User: The target is the HTH araC/xylS-type domain-containing protein from Enterocloster clostridioformis; the sequence may be one domain of it. The binder is a nanobody, and both chains are numbered sequentially as shown.
Target sequence: MDELSSRFAIQLETMHNMSRLNAIQGEMVYKYSLLVQNRSTRSYSPLIQKAVDFICLNLKDDLSLSTLSDQLSVHKSYLSTLFKRETGTTLTDFVTERRISHAIYLLNTTSEPVQEIASACGIPDLSYFTKIFRRKKGMTPTQYREMIKQPF
Starting nanobody sequence: QVQLVESVGGLVQPGDSLRLSCAASGPTTPIYAMAWFRQVPGKEREFVSHIYGGGAANYADSVEGRFTISRDSAKRTVYLQMNTLAPEDTAAYYCAASSNPYNINTSQSAYSSWGQGTLVTVSS

In silico complex, binder last:
């Protein structure tokens, strides 16, 4: 689901034995799906599309303005201004939203401990992760998992 | 598709209590949150409270401490216990439900199923 193009979505559909894949492969398929979704729902300039793609494929990594500016070979102020103009949010807020969205996916689809999910989403401090998650969702990550397992 | 049926509201005096219920029927699609909203004529519908699967709940500031939301998952039912009622609590109360676990919040747009509403009047 990750850094792959839409043509790789067809290749992944022909794979019928996911039992031969480890958790890393499953994470790749998820990340690919996010890339396809981002491209199909937004019309960004090429620069901002590259920034969004890089963010979505590298959620665990450093995603500061400095790092993205270097990766994209552009000035920080230009990237910052253009990113907010096109996406409607700051880089920091956008990254946080994507990290929380990835955490929700993992909470919904895996049994991984919350601490491991936080680390996989680039927010390894569990206390801080829980605080941000609660602010965004109105419940803790553990409570979110309970919601999924015990619907009405 | 999911149908929500609220209990009959009522006319009460200031300081009284009243309990509303809302039962879900229809498709067995999972419901991940149930909520109460209220509306005074001429104003927008406002969030009162919601409760998630698993039991976590949130409240609007105006009712916190006076209202309690609870659930009976075996009956697919949510309750709203309203204590210390005041005239400003007079409104039509609506039950709502969400089957989308990815987008649950306090906005009415997060809820796809709605009851017909039930009137609660707190006399002066």
């Amino acid at each position: 689901m990750d850094e792959l193009s839409s043509r790789f979505a067809i290749q992944l559909e022909t794979m019928h034995n996911m039992s031969r894949l480890n958790a890393i492969q499953g994470e790749m398929v998820y990340k690919y799906s996010l890339l396809v979704q981002n491209r199909s729902t937004r019309s960004y300039s090429p620069l901002i599309q590259k920034a969004v793609d890089f963010i979505c494929l590298n959620l665990k990594d450093d995603l500061s303005l400095s790092t993205l500016s270097d990766q994209l070979s552009v000035h920080k102020s230009y990237l910052s201004t253009l990113f907010k103009r096109e996406t409607g949010t700051t880089l920091t807020d956008f990254v946080t939203e994507r990290r929380i969205s990835h955490a929700i996916y993992l909470l919904n689809t895996t049994s991984e401990p919350v601490q491991e999910i936080a680390s996989a989403c680039g927010i390894p401090d569990l206390s801080y992760f829980t605080k941000i998650f609660r602010r965004k969702k109105g419940m803790t990550p553990t409570q979110y998992r309970e919601m999924i397992k015990q619907p009405f | 598709q999911v149908q929500l049926v609220e209990s009959v509201g009522g006319l009460v005096q200031p300081g009284d209590s009243l309990r509303l219920s809302c039962a879900a029927s229809g498709p067995t699609t999972p419901i991940y949150a149930m909520a109460w909203f209220r509306q005074v004529p001429g104003k927008e519908r406002e969030f009162v409270s919601h409760i998630y699967g698993g039991g976590a709940a949130n409240y609007a500031d105006s009712v916190e401490g006076r209202f309690t939301i609870s659930r009976d998952s075996a009956k697919r039912t949510v309750y709203l216990q309203m204590n210390t009622l005041a005239p400003e609590d007079t409104a039509a109360y609506y039950c709502a439900a969400s089957s989308n676990p990815y987008n649950i919040n306090t906005s009415q747009s997060a809820y796809s199923s709605w009851g017909q509403g039930t009137l609660v009047t707190v006399s002066s």
The structures are modelled, and each change is judged by how a structure predictor rates the resulting interface, so nothing here is measured. Round one combines I31V in CDR1, G53E in CDR2 and Y102A in CDR3. What happens?

Advisor: Computed binding goes down. In the parent sequence, I31 pairs backbone to backbone with the target's F152 and rests on its ring, G53 makes a similar backbone bond with M147, and Y102 packs against the target's I104 and N108, with hydrogen bonds to N108 and K137. The variant has no dependable pose, so its new contacts can't be read. Y102A removes a large aromatic side chain, which may contribute, but the three replacements can't be separated.

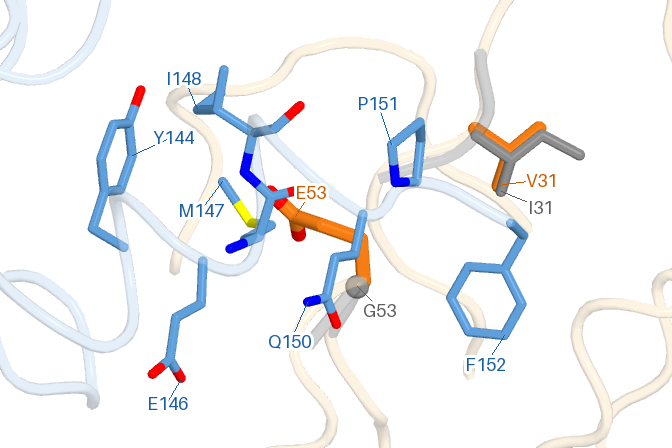
Close-up of I31V and G53E laid onto the earlier pose, old side chains gray, new ones orange, and target residues including M147, Q150 and F152 blue. The close-ups each come from a single predicted structure, whose polar contacts are dashed; the text counts only contacts that most of the models share.

User: Next is a single replacement in CDR2, G54H. How does it rank?

Advisor: It ranks worse than the parent sequence, which stays unchanged. G54 forms a backbone-to-backbone hydrogen bond with the target's Q150. With histidine there, the model no longer places the interface reliably. Glycine has no side chain, so the likely problem is that any added bulk disturbs this close approach.

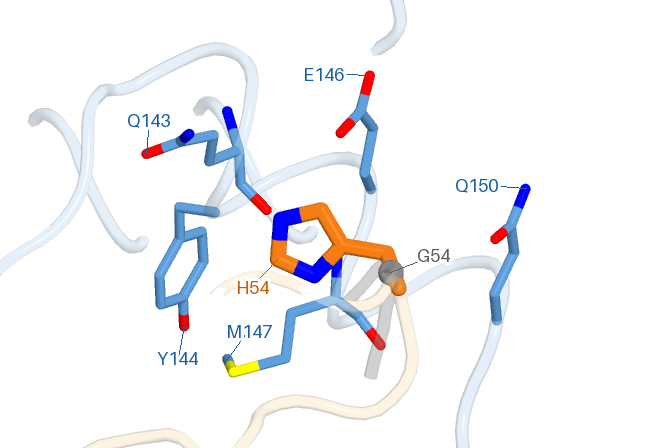
G54H laid onto the earlier pose, near target residues M147 and Q150.

User: Then A33M, in CDR1. Does a longer, greasy side chain help?

Advisor: No, predicted binding is reduced. A33 only grazes the target's F152 in the parent sequence, and the methionine version gives no trustworthy arrangement to compare. The added size is a plausible cause, since alanine seems to sit where there is little room to spare.

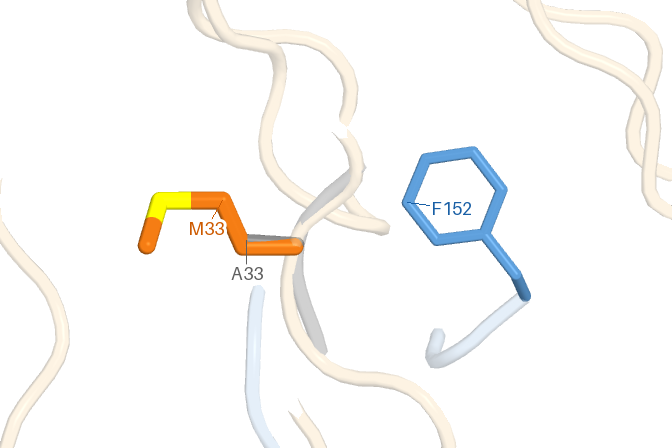
A33M laid onto the earlier pose, beside the target's F152.

User: Another combination: I31R and Y32F in CDR1, with G54Y in CDR2. What is the result?

Advisor: The triple variant is predicted to bind more weakly, so none of it is kept. I31 and G54 supply the backbone bonds to F152 and Q150, while Y32 lies against the target's M147, I148 and P151. Those contacts can't be traced in the variant, whose pose is uncertain. I31R puts a charge where an oily side chain met an aromatic ring, a reasonable suspect, though the round doesn't isolate it.

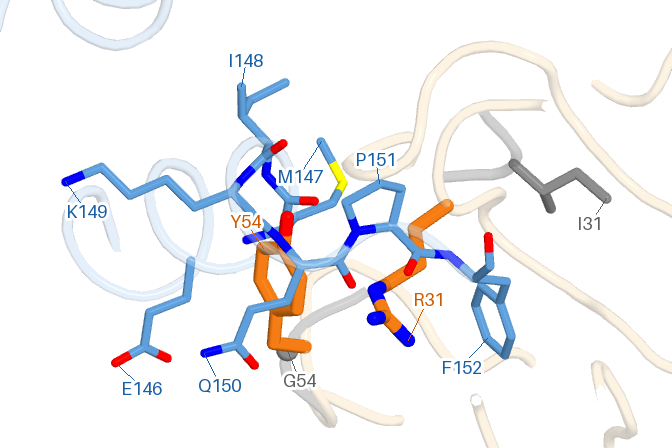
I31R and G54Y laid onto the earlier pose, with target residues M147, Q150 and F152 among those drawn.

User: Back to position 33 in CDR1, this time with A33P. Does proline fare differently from methionine?

Advisor: Not in direction: A33P also ranks worse. The slight touch on F152 is again replaced by a placement the model can't vouch for. Proline and methionine have little in common except being larger than alanine, which fits the idea that this spot tolerates little extra bulk.

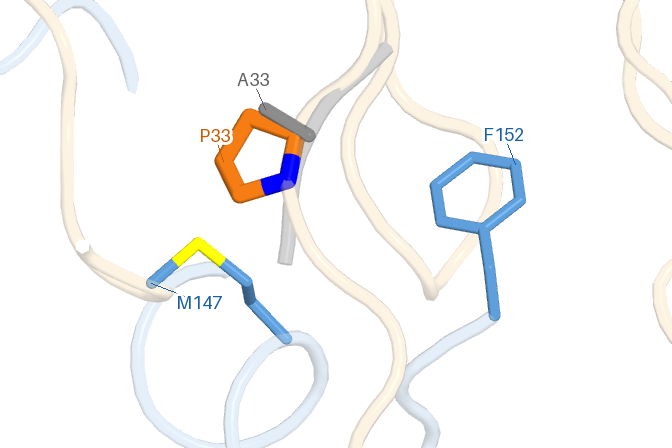
A33P laid onto the earlier pose, with the target's M147 and F152.

User: Now Y52F in CDR2, which removes only a hydroxyl. What does that do?

Advisor: Predicted binding is improved, and F52 joins the parent sequence. Y52 hydrogen-bonds through its side chain to the backbone of the target's K137 and packs on M139 and M147. F52 gives up that bond but keeps both methionine contacts. Perhaps the hydroxyl costs more to bury among greasy neighbours than its one hydrogen bond repays.

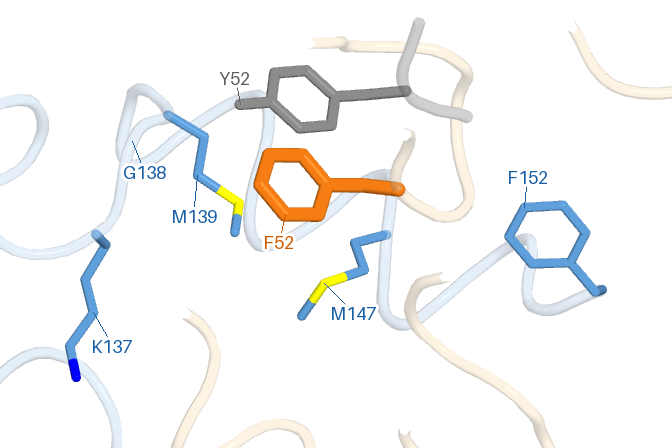
Y52F, with target residues K137, M139 and M147 among those drawn.

User: With F52 in place, position 54 in CDR2 comes up again as G54K. What is the outcome?

Advisor: Computed binding goes down sharply. The parent sequence still has G54 bonded, backbone to backbone, to Q150, and the lysine variant has no firm pose in which to look for that bond. Lysine is long as well as charged, and its bulk alone could be enough to upset a site occupied by glycine.

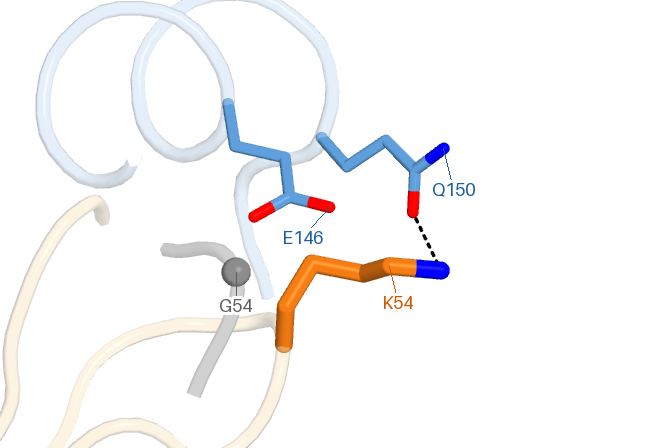
G54K near the target's E146 and Q150.

User: What about I51W, also in CDR2?

Advisor: It ranks far worse, and I51 stays. The isoleucine packs against the target's F152. Tryptophan could in principle stack on that ring, but the model finds no convincing arrangement for it. The simplest reading is that it is too big for the space isoleucine fills.

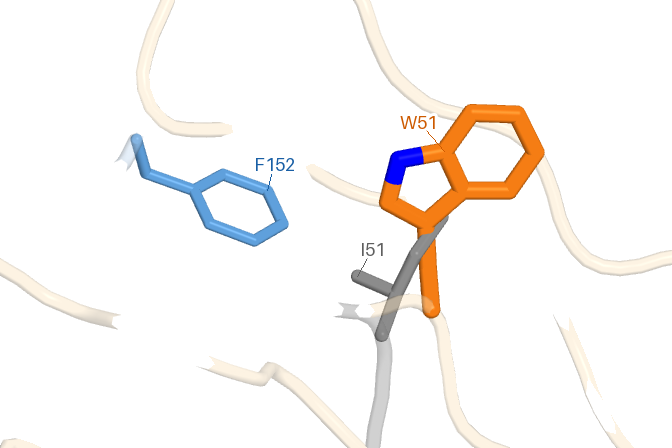
I51W beside the target's F152.

User: The following round changes Y32D in CDR1 together with G53L and A56V in CDR2. How does the set do?

Advisor: Very poorly: it is predicted to bind much more weakly. In the parent sequence, Y32 covers M147, I148 and P151, G53 bonds to the backbone of M147, and A56 touches the target's Q143. None of these can be followed into the variant, which lacks a settled pose. Y32D places a negative charge against a mostly nonpolar patch, which probably hurts, but the loss belongs to the set.

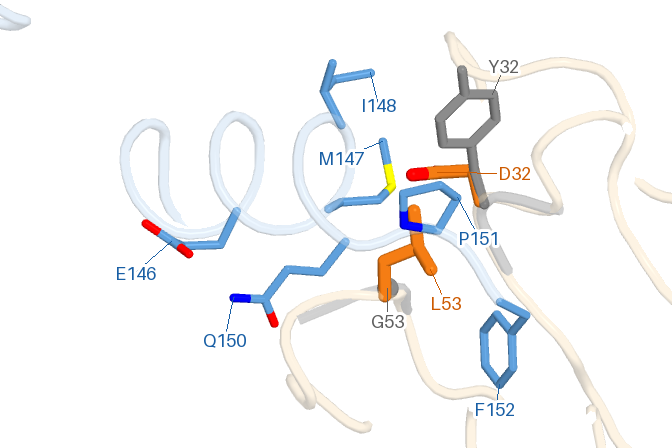
Y32D and G53L laid onto the earlier pose, with target residues M147, I148 and P151 among those drawn.

User: G54R is next, in CDR2. Can arginine do what lysine does not?

Advisor: The predictions say no, and again the drop is large. G54's backbone bond to Q150 has no reliable counterpart in the arginine variant. Histidine, lysine and arginine have now each been tried alone here, and all rank below their parent sequence. That supports a need for glycine itself, rather than a search for the right side chain.

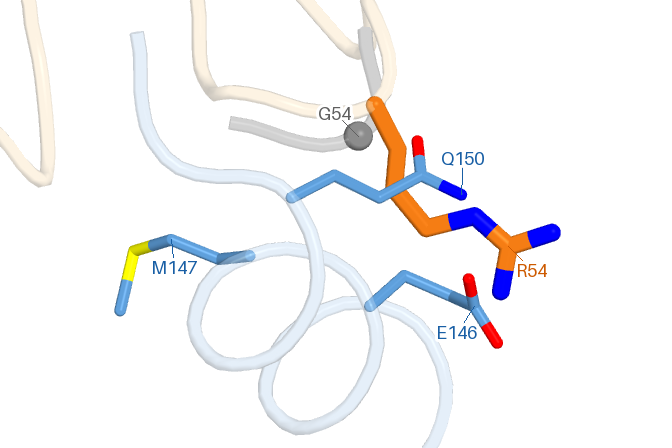
G54R laid onto the earlier pose, near the target's E146, M147 and Q150.

User: Position 32 in CDR1 now gets a replacement of its own, Y32V. Is the tyrosine needed?

Advisor: Apparently not in full, because predicted binding is essentially unchanged. Y32 packs on M147, I148 and P151, whereas V32 keeps only M147. Contact with M147 may therefore be the part that matters most. With no gain to carry forward, the parent sequence keeps Y32.

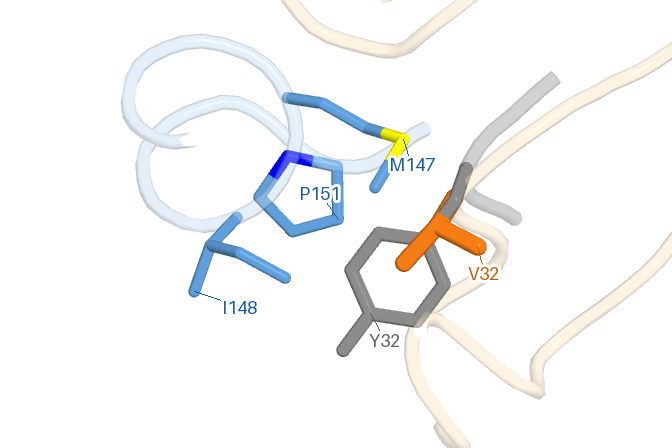
Y32V, with the target's M147, I148 and P151.

User: And I31Y, one position earlier in CDR1?

Advisor: Y31 ranks worse, even though its own contacts survive. Like I31, it makes the backbone bond with F152 and packs on that residue. The visible loss is elsewhere: G54 no longer bonds to Q150. The larger tyrosine may shift the neighbouring loops slightly, but the contacts show only the loss, not its cause.

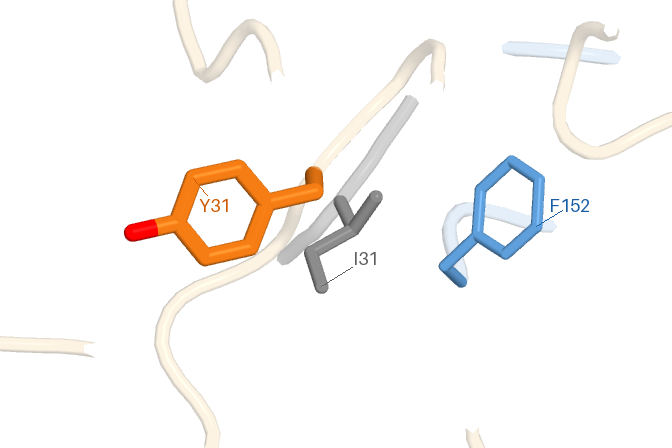
I31Y beside the target's F152.

User: The next round pairs F52Y and A56V in CDR2 with P101Y in CDR3. Where does that land?

Advisor: Far below the parent sequence in predicted binding. F52 packs on M139 and M147, A56 on Q143, and P101 on I148, with a hydrogen bond from P101's backbone to Y144. The variant offers no solid pose. F52Y merely restores the starting residue, so the size of the drop suggests that A56V, P101Y or the combination adds to the harm; which one remains open.

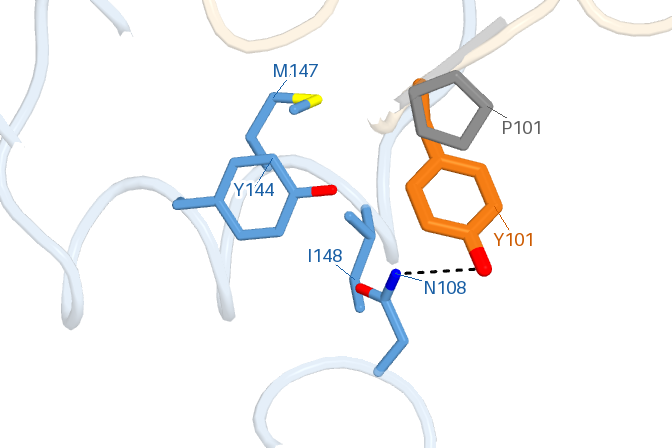
P101Y, with the target's N108, Y144, M147 and I148.

User: Then F52W in CDR2 goes with Y102S and I104D in CDR3. What do the predictions give?

Advisor: Another large fall. F52 and the binder's I104 both press on the target's M147, and Y102 packs on I104 and N108 of the target while hydrogen-bonding to N108. The model can't place the triple variant with any assurance. I104D sets a charge against greasy methionine, an unfavourable match in general, but its share of the loss is unknown.

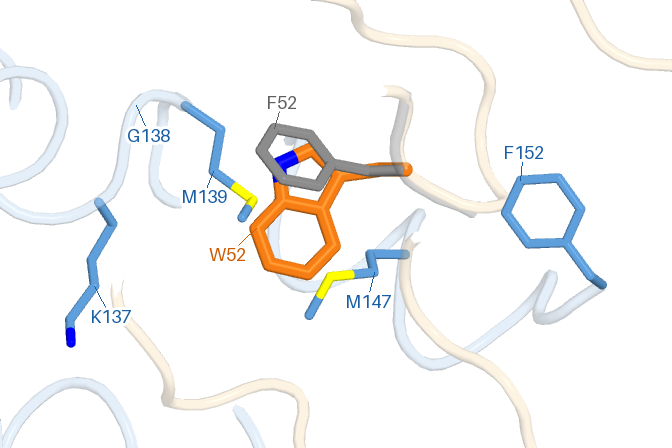
F52W laid onto the earlier pose, with target residues K137, M139 and M147 among those drawn.

User: Now three together: T29I in CDR1, plus I104V and N105G in CDR3. Do they help?

Advisor: Yes, this version ranks better, and all three enter the parent sequence. Positions 29 and 105 have no steady contact with the target before or after. At 104, isoleucine packs on M147, while valine reaches K137 and M139 as well. That wider nonpolar contact may be part of the gain, but the round can't credit any one replacement.

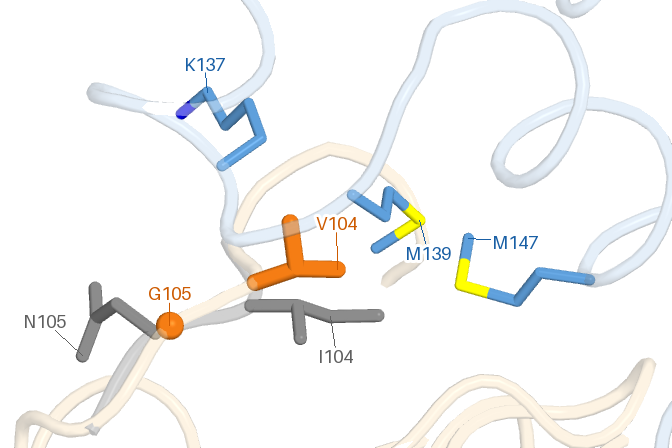
I104V and N105G, with the target's K137, M139 and M147.

User: F52W returns, this time by itself. Does tryptophan suit this CDR2 position?

Advisor: It doesn't seem to: predicted binding is strongly reduced. Phenylalanine sits on M139 and M147, and the tryptophan variant has no pose worth reading in detail. Both are aromatic, so the ring type alone isn't the issue; tryptophan's greater size is the likelier obstacle.

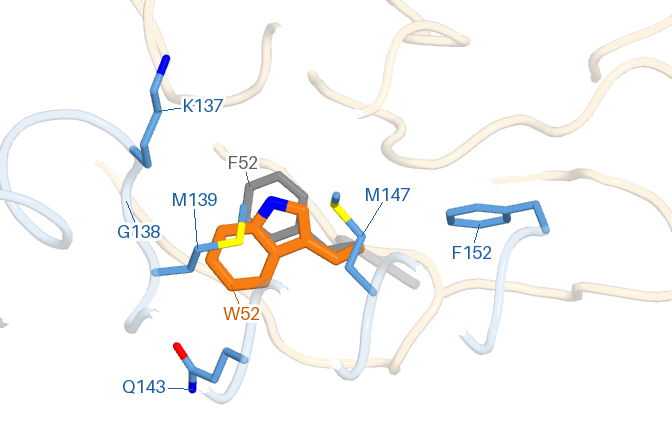
F52W, with target residues K137, G138, M139 and M147 among those drawn.

User: What follows from I31V and Y32H in CDR1 combined with Y102I in CDR3?

Advisor: Computed binding drops a long way. The parent sequence has I31 on F152, Y32 over M147, I148 and P151, and Y102 against the target's I104 and N108. The variant's interface is too uncertain to show what replaces them. Isoleucine can't supply the aromatic ring of Y102, which may matter, but the three changes are entangled.

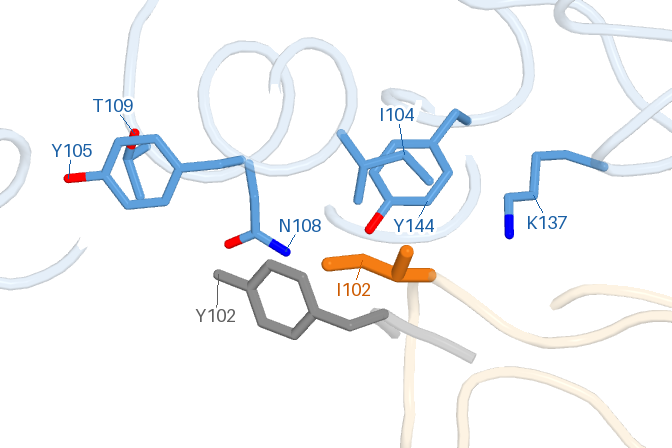
Y102I laid onto the earlier pose, with target residues I104, Y105 and N108 among those drawn.

User: Next comes T106F in CDR3. What does a large aromatic do there?

Advisor: It improves predicted binding, so F106 is carried forward. T106 has no steady contact, while F106 packs on the target's G138. F52 also gains G138, and V104 gains Y144. In exchange, G53 loses its bond to M147, A56 its contact with Q143, and Y102 its contact with the target's I104. The new nonpolar packing plausibly outweighs those losses.

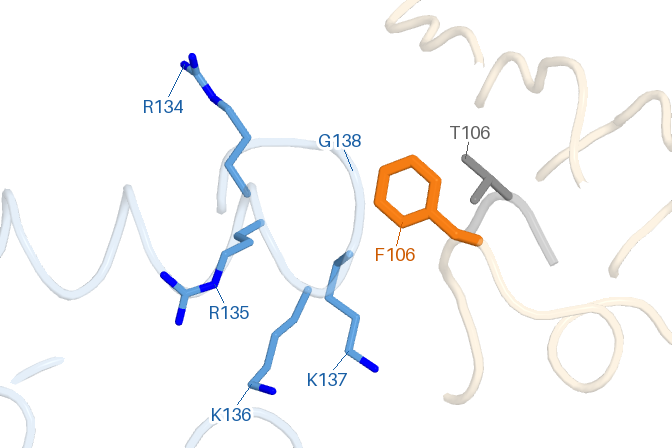
T106F, with target residues K136, K137 and G138 among those drawn.

User: Which sequence now stands as the best?

Advisor: The parent sequence with F106 does. It carries T29I, Y52F, I104V, N105G and T106F, and is predicted to bind far more tightly than the start, through an interface modelled with confidence.
Final nanobody sequence: QVQLVESVGGLVQPGDSLRLSCAASGPTIPIYAMAWFRQVPGKEREFVSHIFGGGAANYADSVEGRFTISRDSAKRTVYLQMNTLAPEDTAAYYCAASSNPYNVGFSQSAYSSWGQGTLVTVSS

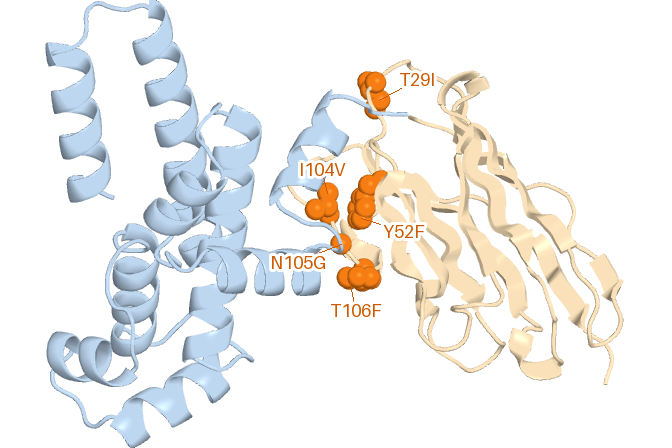
The whole final complex, target pale blue and binder pale orange, with the side chains that differ from the start as orange spheres.

User: So what does this target want from a binder?

Advisor: The predictions favor a snug, largely nonpolar surface. At its centre, F52, V104 and F106 cover the target's G138, M139 and M147. Position 52 wants phenylalanine: tyrosine ranks lower and tryptophan far lower. Valine at 104 arrives in a favorable set, so its own value is unproven, while F106 earns its place alone.

Around the target's F152, I31 and M34 offer greasy contact, and R71 and R76 hydrogen-bond to backbone nearby. Isoleucine is the safest choice at 31, since tyrosine alone ranks worse and valine and arginine fail only in company. Position 33 should stay small, and tryptophan should be avoided at 51.

G54 is best left as glycine, bonded to Q150; every side chain tried there coincides with a loss, though tyrosine was tested only in a set. Y102 packs on Y105 and N108, and its alanine, serine and isoleucine versions all sit in losing combinations, so keeping the aromatic ring is prudent rather than proven. Position 32 is more forgiving, as valine does about as well as tyrosine. Charge facing the methionines or F152 looks risky, but the aspartates at 32 and 104 and the arginine at 31 were never tested alone.